The target is the arabinose operon regulatory protein, and the sequence used here may represent just one of its domains. Its site is a mostly helical surface on which acidic side chains, lysines, histidines and aromatic residues lie close together.

Target sequence: MPNQDKNIKRSKEILTSYFAFLDQHIDDVVQGRVPEFMELNQIARELAVSHQHLSDTIQQETGHHPCHFYDEKIIDQAKKLLKETEVPIAQVAMQLTYDPSNFSKFFKKWTGQTPGNFRKSISDQ

The starting design was a minibinder of 66 residues: GKSVEELLEELKNALEGPDGYYYYRRLRELREDDDDDDDDESEEARERRERWLARRIRRMIADLQQ

Computed backbone of the complex, before any changes:
Amino acid sequence: MPNQDKNIKRSKEILTSYFAFLDQHIDDVVQGRVPEFMELNQIARELAVSHQHLSDTIQQETGHHPCHFYDEKIIDQAKKLLKETEVPIAQVAMQLTYDPSNFSKFFKKWTGQTPGNFRKSISDQ
Amino acid sequence: GKSVEELLEELKNALEGPDGYYYYRRLRELREDDDDDDDDESEEARERRERWLARRIRRMIADLQQ
């Protein structure tokens, strides 16, 4: 009875803390305050949970692996940079610590189009 | 150093459960989709791309072994 309520509350705390951490951490990388994205063990340590507990909790609460949301949020930042600035595609990639060619593949996989075509499609609207 | 193929195999062997298959699939898909639009890519550019992948896979392996 009380343990089930604490487990539900704890799971939601972990989910909320994970998403909040991702939002702040990705911004820190984009702004150059930290040099690279953390791996999942590092994030789990920051949240004071094991990697396994983090992964299990996120999977149970959302149906997705934790890195699904990490990648999704990185793509959201990439879209913001492409939409709100005129910096070269290669610079967008470097702000996200990607090699430009690998960034284009990552972006296309998630959005269905290259970063250049994405930016062009926004300008045409 | 080790090739991206060798590092992917090490990553596959170091991973278990949903985490393992997610990382392995994600990185393998990036590599497999690279040959259609980049026929004009220089050898140097391809080598930089492969080095970036290798470095990232090494970081993931090291992180999993902590």

All structures and outcomes here were computed rather than measured, with each verdict on binding drawn from a predicted interface.

In the starting model, the binder's second helix ran from target H51 and H65, past C67 and D71, to F106 and K109. An aspartate-rich loop followed, reaching target K105. The third helix then passed from target T97 through N102 to target E36, E39 and N41. Each variant was made from the best design so far, called the baseline, and compared with it.

The first variant changed W to K at position 52, in the third helix, and was predicted to bind worse. The tryptophan had rested against target Y98, D99 and N102 while hydrogen bonding to the backbone of T97. With lysine, the binder could not be placed reliably. Lysine can donate hydrogen bonds too, but its thin, flexible chain probably made a poor substitute for a broad ring. W52 was kept.

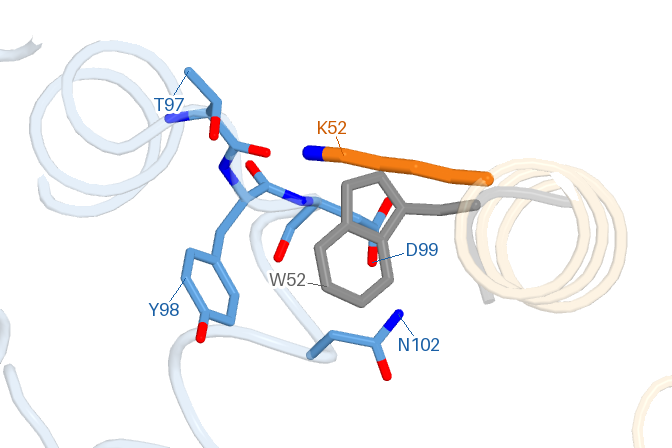
W to K at position 52, laid onto the baseline pose, with the old side chain in gray, the new one in orange, and target T97, Y98, D99 and N102 in blue. In every panel, a dashed line is a polar contact in that particular model; the description keeps to bonds found in a majority of the models.

Replacing D with A at position 33, in the loop, greatly improved predicted binding. The aspartate had made no consistent contact, whereas alanine lay against target K105 and hydrogen bonded to it through its own backbone. Removing a charge from this crowded acidic stretch may have let the loop settle closer. Elsewhere, binder Y23 gained packing with target H65, and binder R56 a salt bridge to target E39, while binder D19, R26 and E29 lost packing with target H65, D71 and K109, respectively. This variant became the baseline.

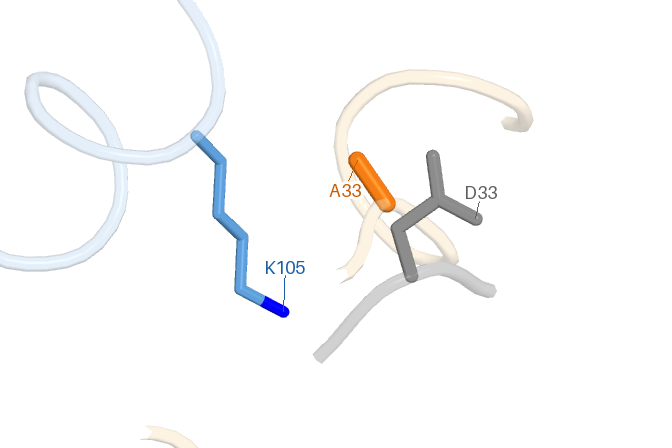
D to A at position 33, beside target K105.

The next variant paired W to M at position 52 with D to Y at position 63, and it was a far poorer predicted binder. Both sit in the third helix. Methionine removed the ring that had met target T97, Y98, D99 and N102, while tyrosine put bulk where aspartate had touched target E39 and N41 and hydrogen bonded with N41. No dependable complex emerged, and the loss could not be assigned to either replacement alone. Both were dropped.

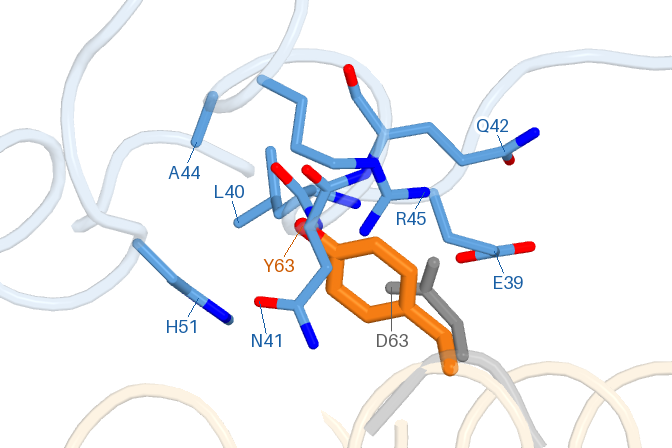
D to Y at position 63, laid onto the baseline pose near target E39, N41, Q42 and R45.

Changing D to E at position 39 left predicted binding essentially unchanged. Neither side chain at this binder loop position held a lasting contact with the target, so a longer acid apparently had little to offer. The baseline stayed as it was.

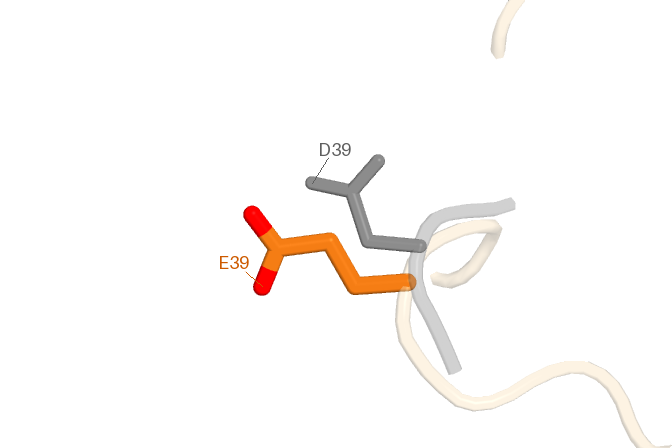
D to E at binder position 39, with no target residue near enough to draw.

R to Q at position 26 came together with R to S at position 49, and the pair was predicted to bind about as well as the baseline. In the second helix, R26 had touched target C67 and formed a salt bridge with D71; glutamine hydrogen bonded to target K109 instead. In the third helix, serine kept the backbone hydrogen bond to target N102 but gave up the arginine's packing with S101, N102 and K105. It also removed a positive charge from beside target K105. Binder Y23 lost its contact with target H65. Gains and losses may have cancelled, and neither replacement was retained.

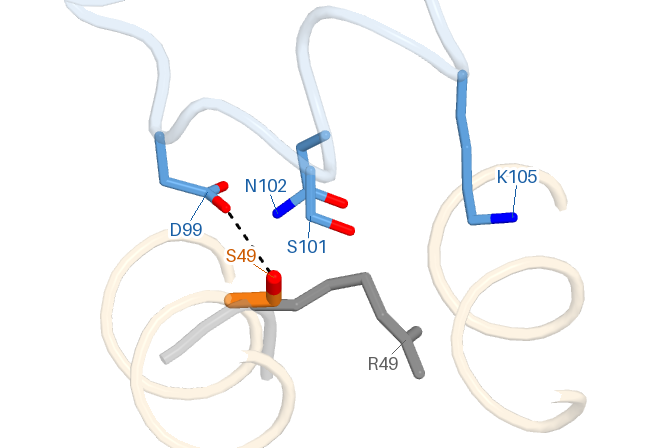
R to S at position 49, with target D99, S101, N102 and K105.

With D to G at position 19, predicted binding was sharply reduced. This second-helix aspartate had hydrogen bonded to target S55 and H65, and without it the model found no convincing arrangement. Glycine has no side chain to accept such bonds and also tends to loosen helices, so either effect could have contributed. The aspartate stayed.

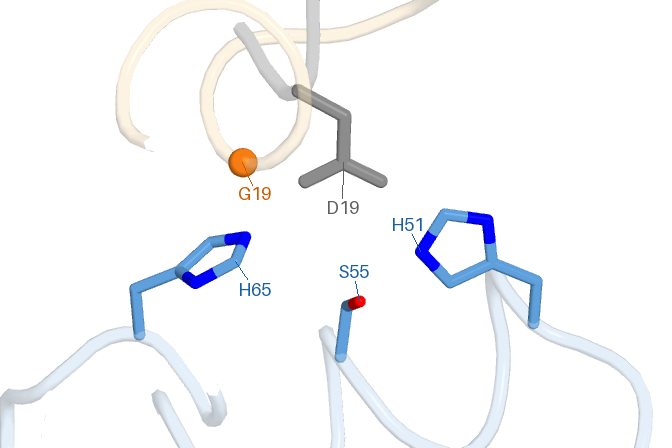
D to G at position 19, with target H51, S55 and H65.

R to N at position 48, in the third helix, was expected neither to help nor to hurt. Both residues only grazed target D99, which suggested a position on the margin of the interface. The replacement was not carried forward.

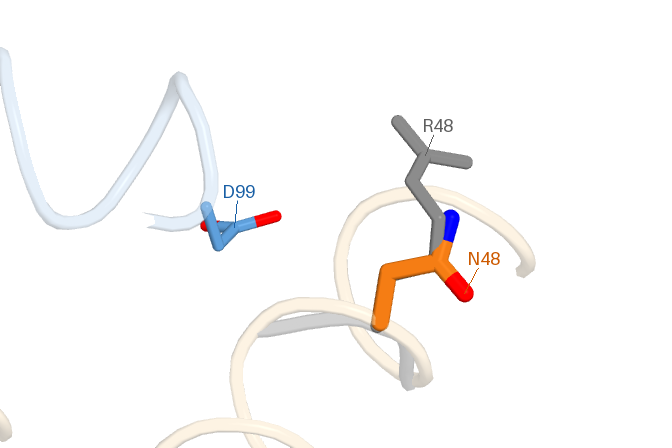
R to N at position 48, near target D99.

A variant with W to L at position 52 was predicted to bind far worse and was discarded. Leucine is hydrophobic and suits a helix, but it can neither hydrogen bond through its side chain to target T97 nor offer a flat face to Y98, D99 and N102. As with lysine and methionine here, the binder's placement became uncertain. The likely lesson was that this spot needed tryptophan's shape or its ring NH, beyond simple greasiness.

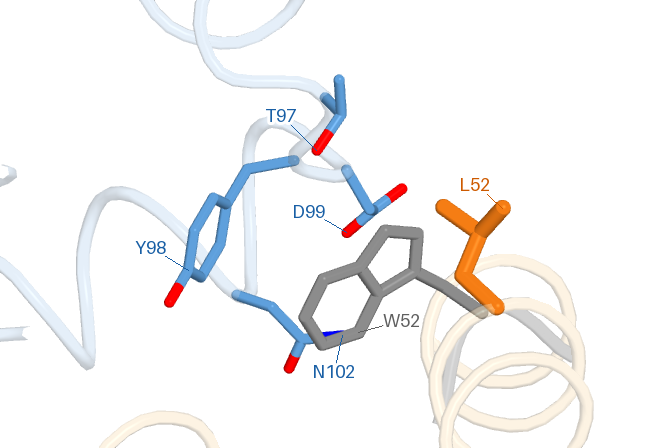
W to L at position 52, laid onto the baseline pose among target T97, Y98, D99 and N102.

Exchanging R for W at position 56 was expected to hurt badly. The third-helix arginine had formed a salt bridge with target E39, and the variant gave no trustworthy contacts to compare. A rigid, neutral ring probably fitted poorly where a flexible, positive chain had reached an acid. R56 remained.

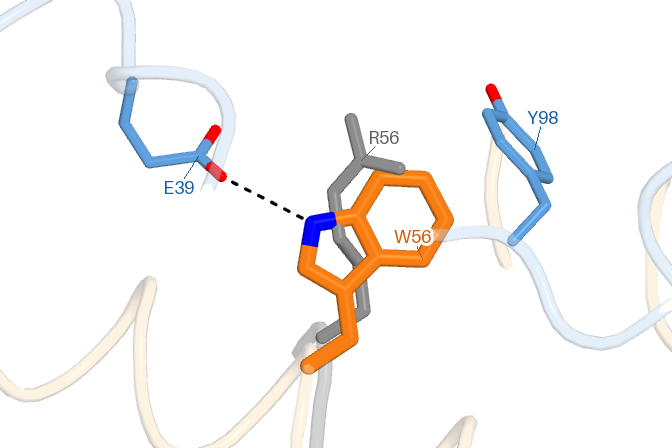
R to W at position 56, with target E39 and Y98.

R to E at position 26 produced a much poorer predicted binder, which was set aside. The replacement reversed the charge that had paired with target D71, next to C67, and no clear binding mode remained. Glutamine had been tolerated, at least alongside serine at position 49, so repulsion between acids may have mattered beyond the loss of the salt bridge.

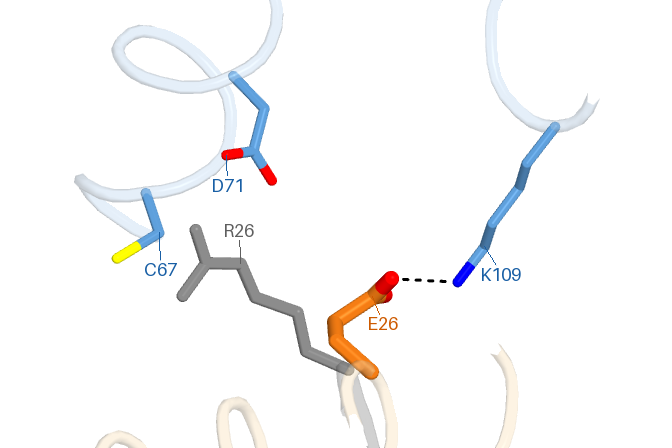
R to E at position 26, with target C67, D71 and K109.

When D to E at position 38 was combined with R to E at position 59, predicted binding fell steeply. In the loop, D38 had made a salt bridge to target K105. In the third helix, R59 had bridged to target E36 and E39 and hydrogen bonded to the backbone of F37. The variant had no well-defined position on the target. Placing an acid against acids seemed the likelier cause, although neither replacement was tested alone. Neither was kept.

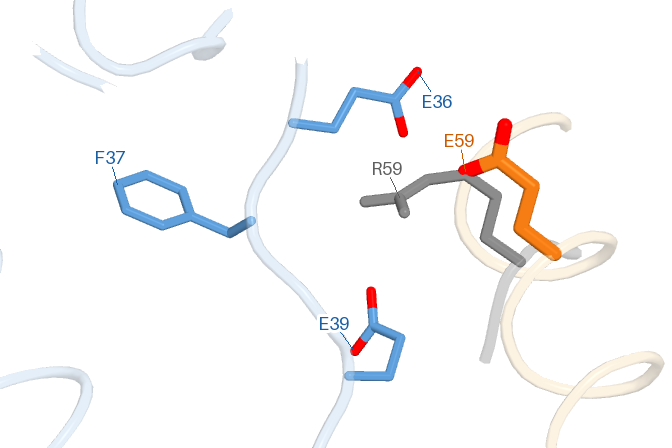
R to E at position 59, facing target E36, F37 and E39.

Another variant joined L to I at position 30 with A to N at position 33, and was predicted to bind much worse. L30, in the second helix, had nestled against target K105 and F106, and A33 had held the loop against K105. The new complex was too uncertain to read. Isoleucine's branch near the backbone or asparagine's larger, polar side chain could each have disturbed this fit. The baseline kept L30 and A33.

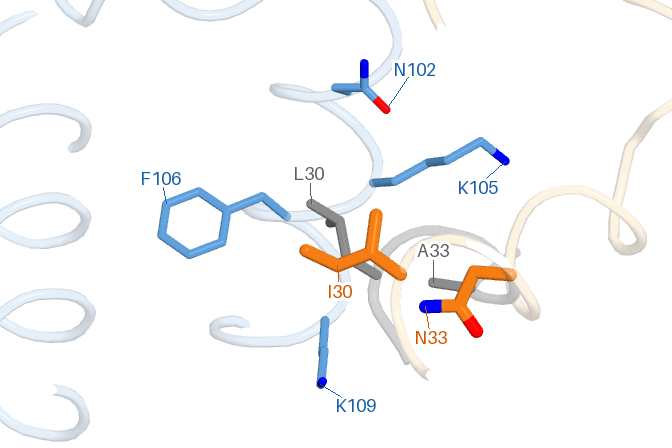
L to I at position 30 and A to N at position 33, with target N102, K105, F106 and K109.

Predicted binding was about the same after D to Y at position 35. Both residues leaned on target K105 from the loop, although binder Y23 lost its packing with target H65. The position seemed tolerant of quite different side chains, and the aspartate was left in place.

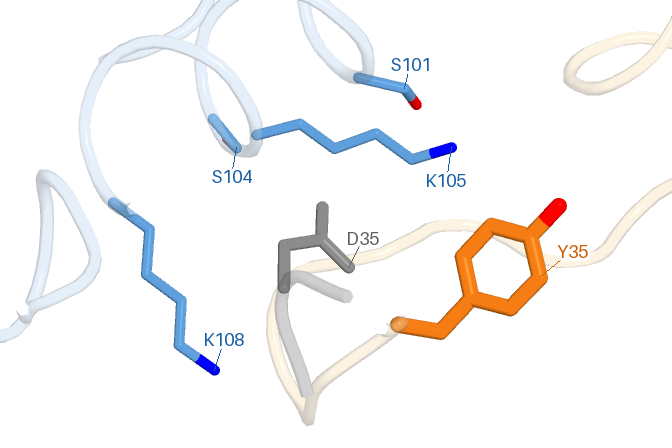
D to Y at position 35, with target S101, S104, K105 and K108.

R to S at position 26 greatly reduced predicted binding and was not adopted. The arginine that had met target C67 and D71 was gone, and the model offered no credible alternative. Serine may have been too short to find another partner, as glutamine had in target K109, though that variant also differed at position 49.

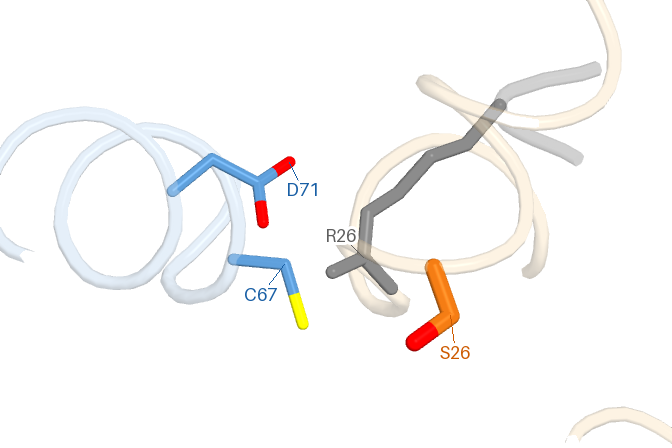
R to S at position 26, laid onto the baseline pose beside target C67 and D71.

Two loop replacements, D to P at position 34 and D to E at position 39, together gave a better predicted binder. Position 34 went from brushing target K108 to brushing K105, and the new glutamate came just within reach of target S101. Binder D35 gained a salt bridge to target K105, while binder Y23 lost packing with target H65. Since the glutamate alone had made no difference, proline may have helped by restricting the loop's shape, by itself or in concert with it. Both entered the baseline.

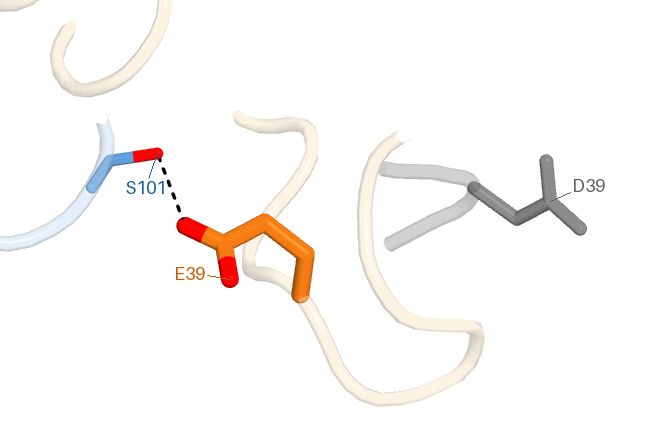
D to E at binder position 39 near target S101, with the previous binder laid onto the new pose.

Y to Q at position 23, in the second helix, improved predicted binding. Tyrosine had pressed against target C67, whereas glutamine only skimmed L40, H65 and C67, so the local contacts did not explain the gain. Elsewhere, binder R26 picked up packing with target C67 as binder Y22 lost it, and binder M60 came against target E39. Binder R56 traded its salt bridge to target E39 for a hydrogen bond to Y98. The smaller side chain perhaps allowed both helices to reseat. This variant became the baseline.

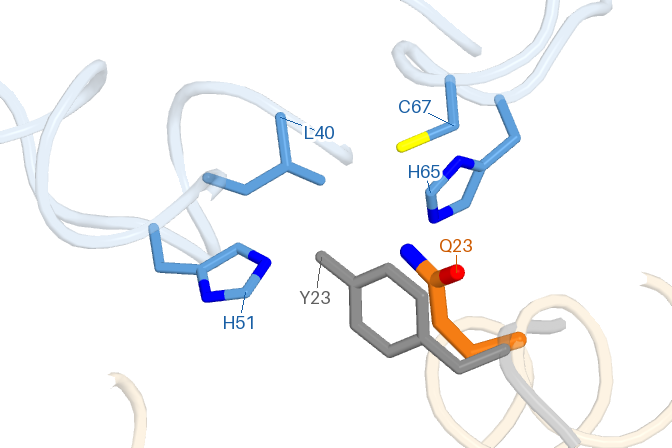
Y to Q at position 23, with target L40, H51, H65 and C67.

D to E at position 36 made no appreciable difference to predicted binding. Either acid in the binder loop packed against target K108 and formed a salt bridge with it. Glutamate also reached target T114, with no evident benefit, and was not retained.

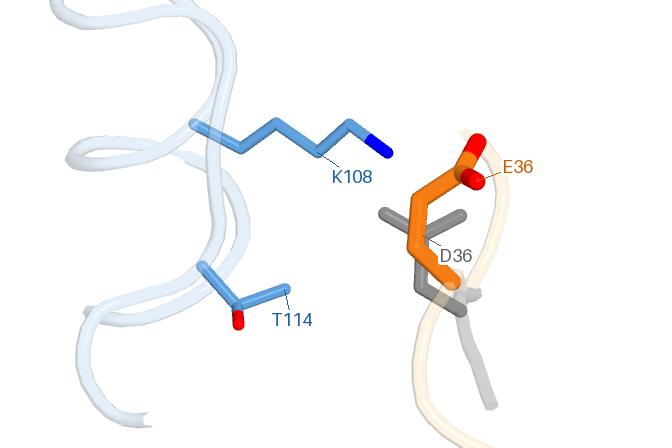
D to E at binder position 36, with target K108 and T114.

The best design overall therefore carried Y to Q at position 23, D to A at position 33, D to P at position 34 and D to E at position 39. It was predicted to bind far better than the start, with a well-defined modelled interface.

Final sequence: GKSVEELLEELKNALEGPDGYYQYRRLRELREAPDDDDEDESEEARERRERWLARRIRRMIADLQQ

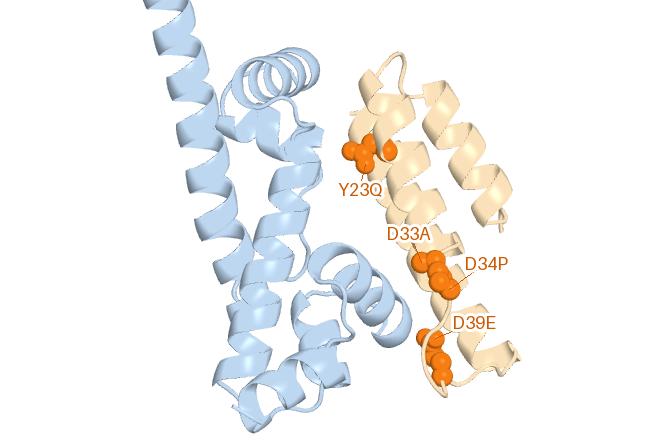
The whole final complex, with the target in pale blue, the binder in pale orange, and side chains that differ from the start as orange spheres.

Taken together, the predictions favored a binder with tryptophan at position 52, lying against target Y98, D99 and N102 and bonding to the backbone of T97. They favored aspartate at position 19 for the target's histidines, and arginine at position 26 for target D71, with glutamine tolerated there in a paired replacement. Arginine also suited position 56, near target E39 and Y98. Binder L30 against target K105 and F106, binder R59 against target E36 and E39, and binder D63 against target N41 and R45 looked worth preserving, though each was changed only in combination.

The predicted gains came from glutamine at position 23, a small alanine at position 33, and proline at position 34 together with glutamate at position 39, in a loop that kept acids facing target K105 and K108. The models argued against giving up the ring at position 52, and against glycine at 19, glutamate or serine at 26, tryptophan at 56 and, less certainly, an acid at 59.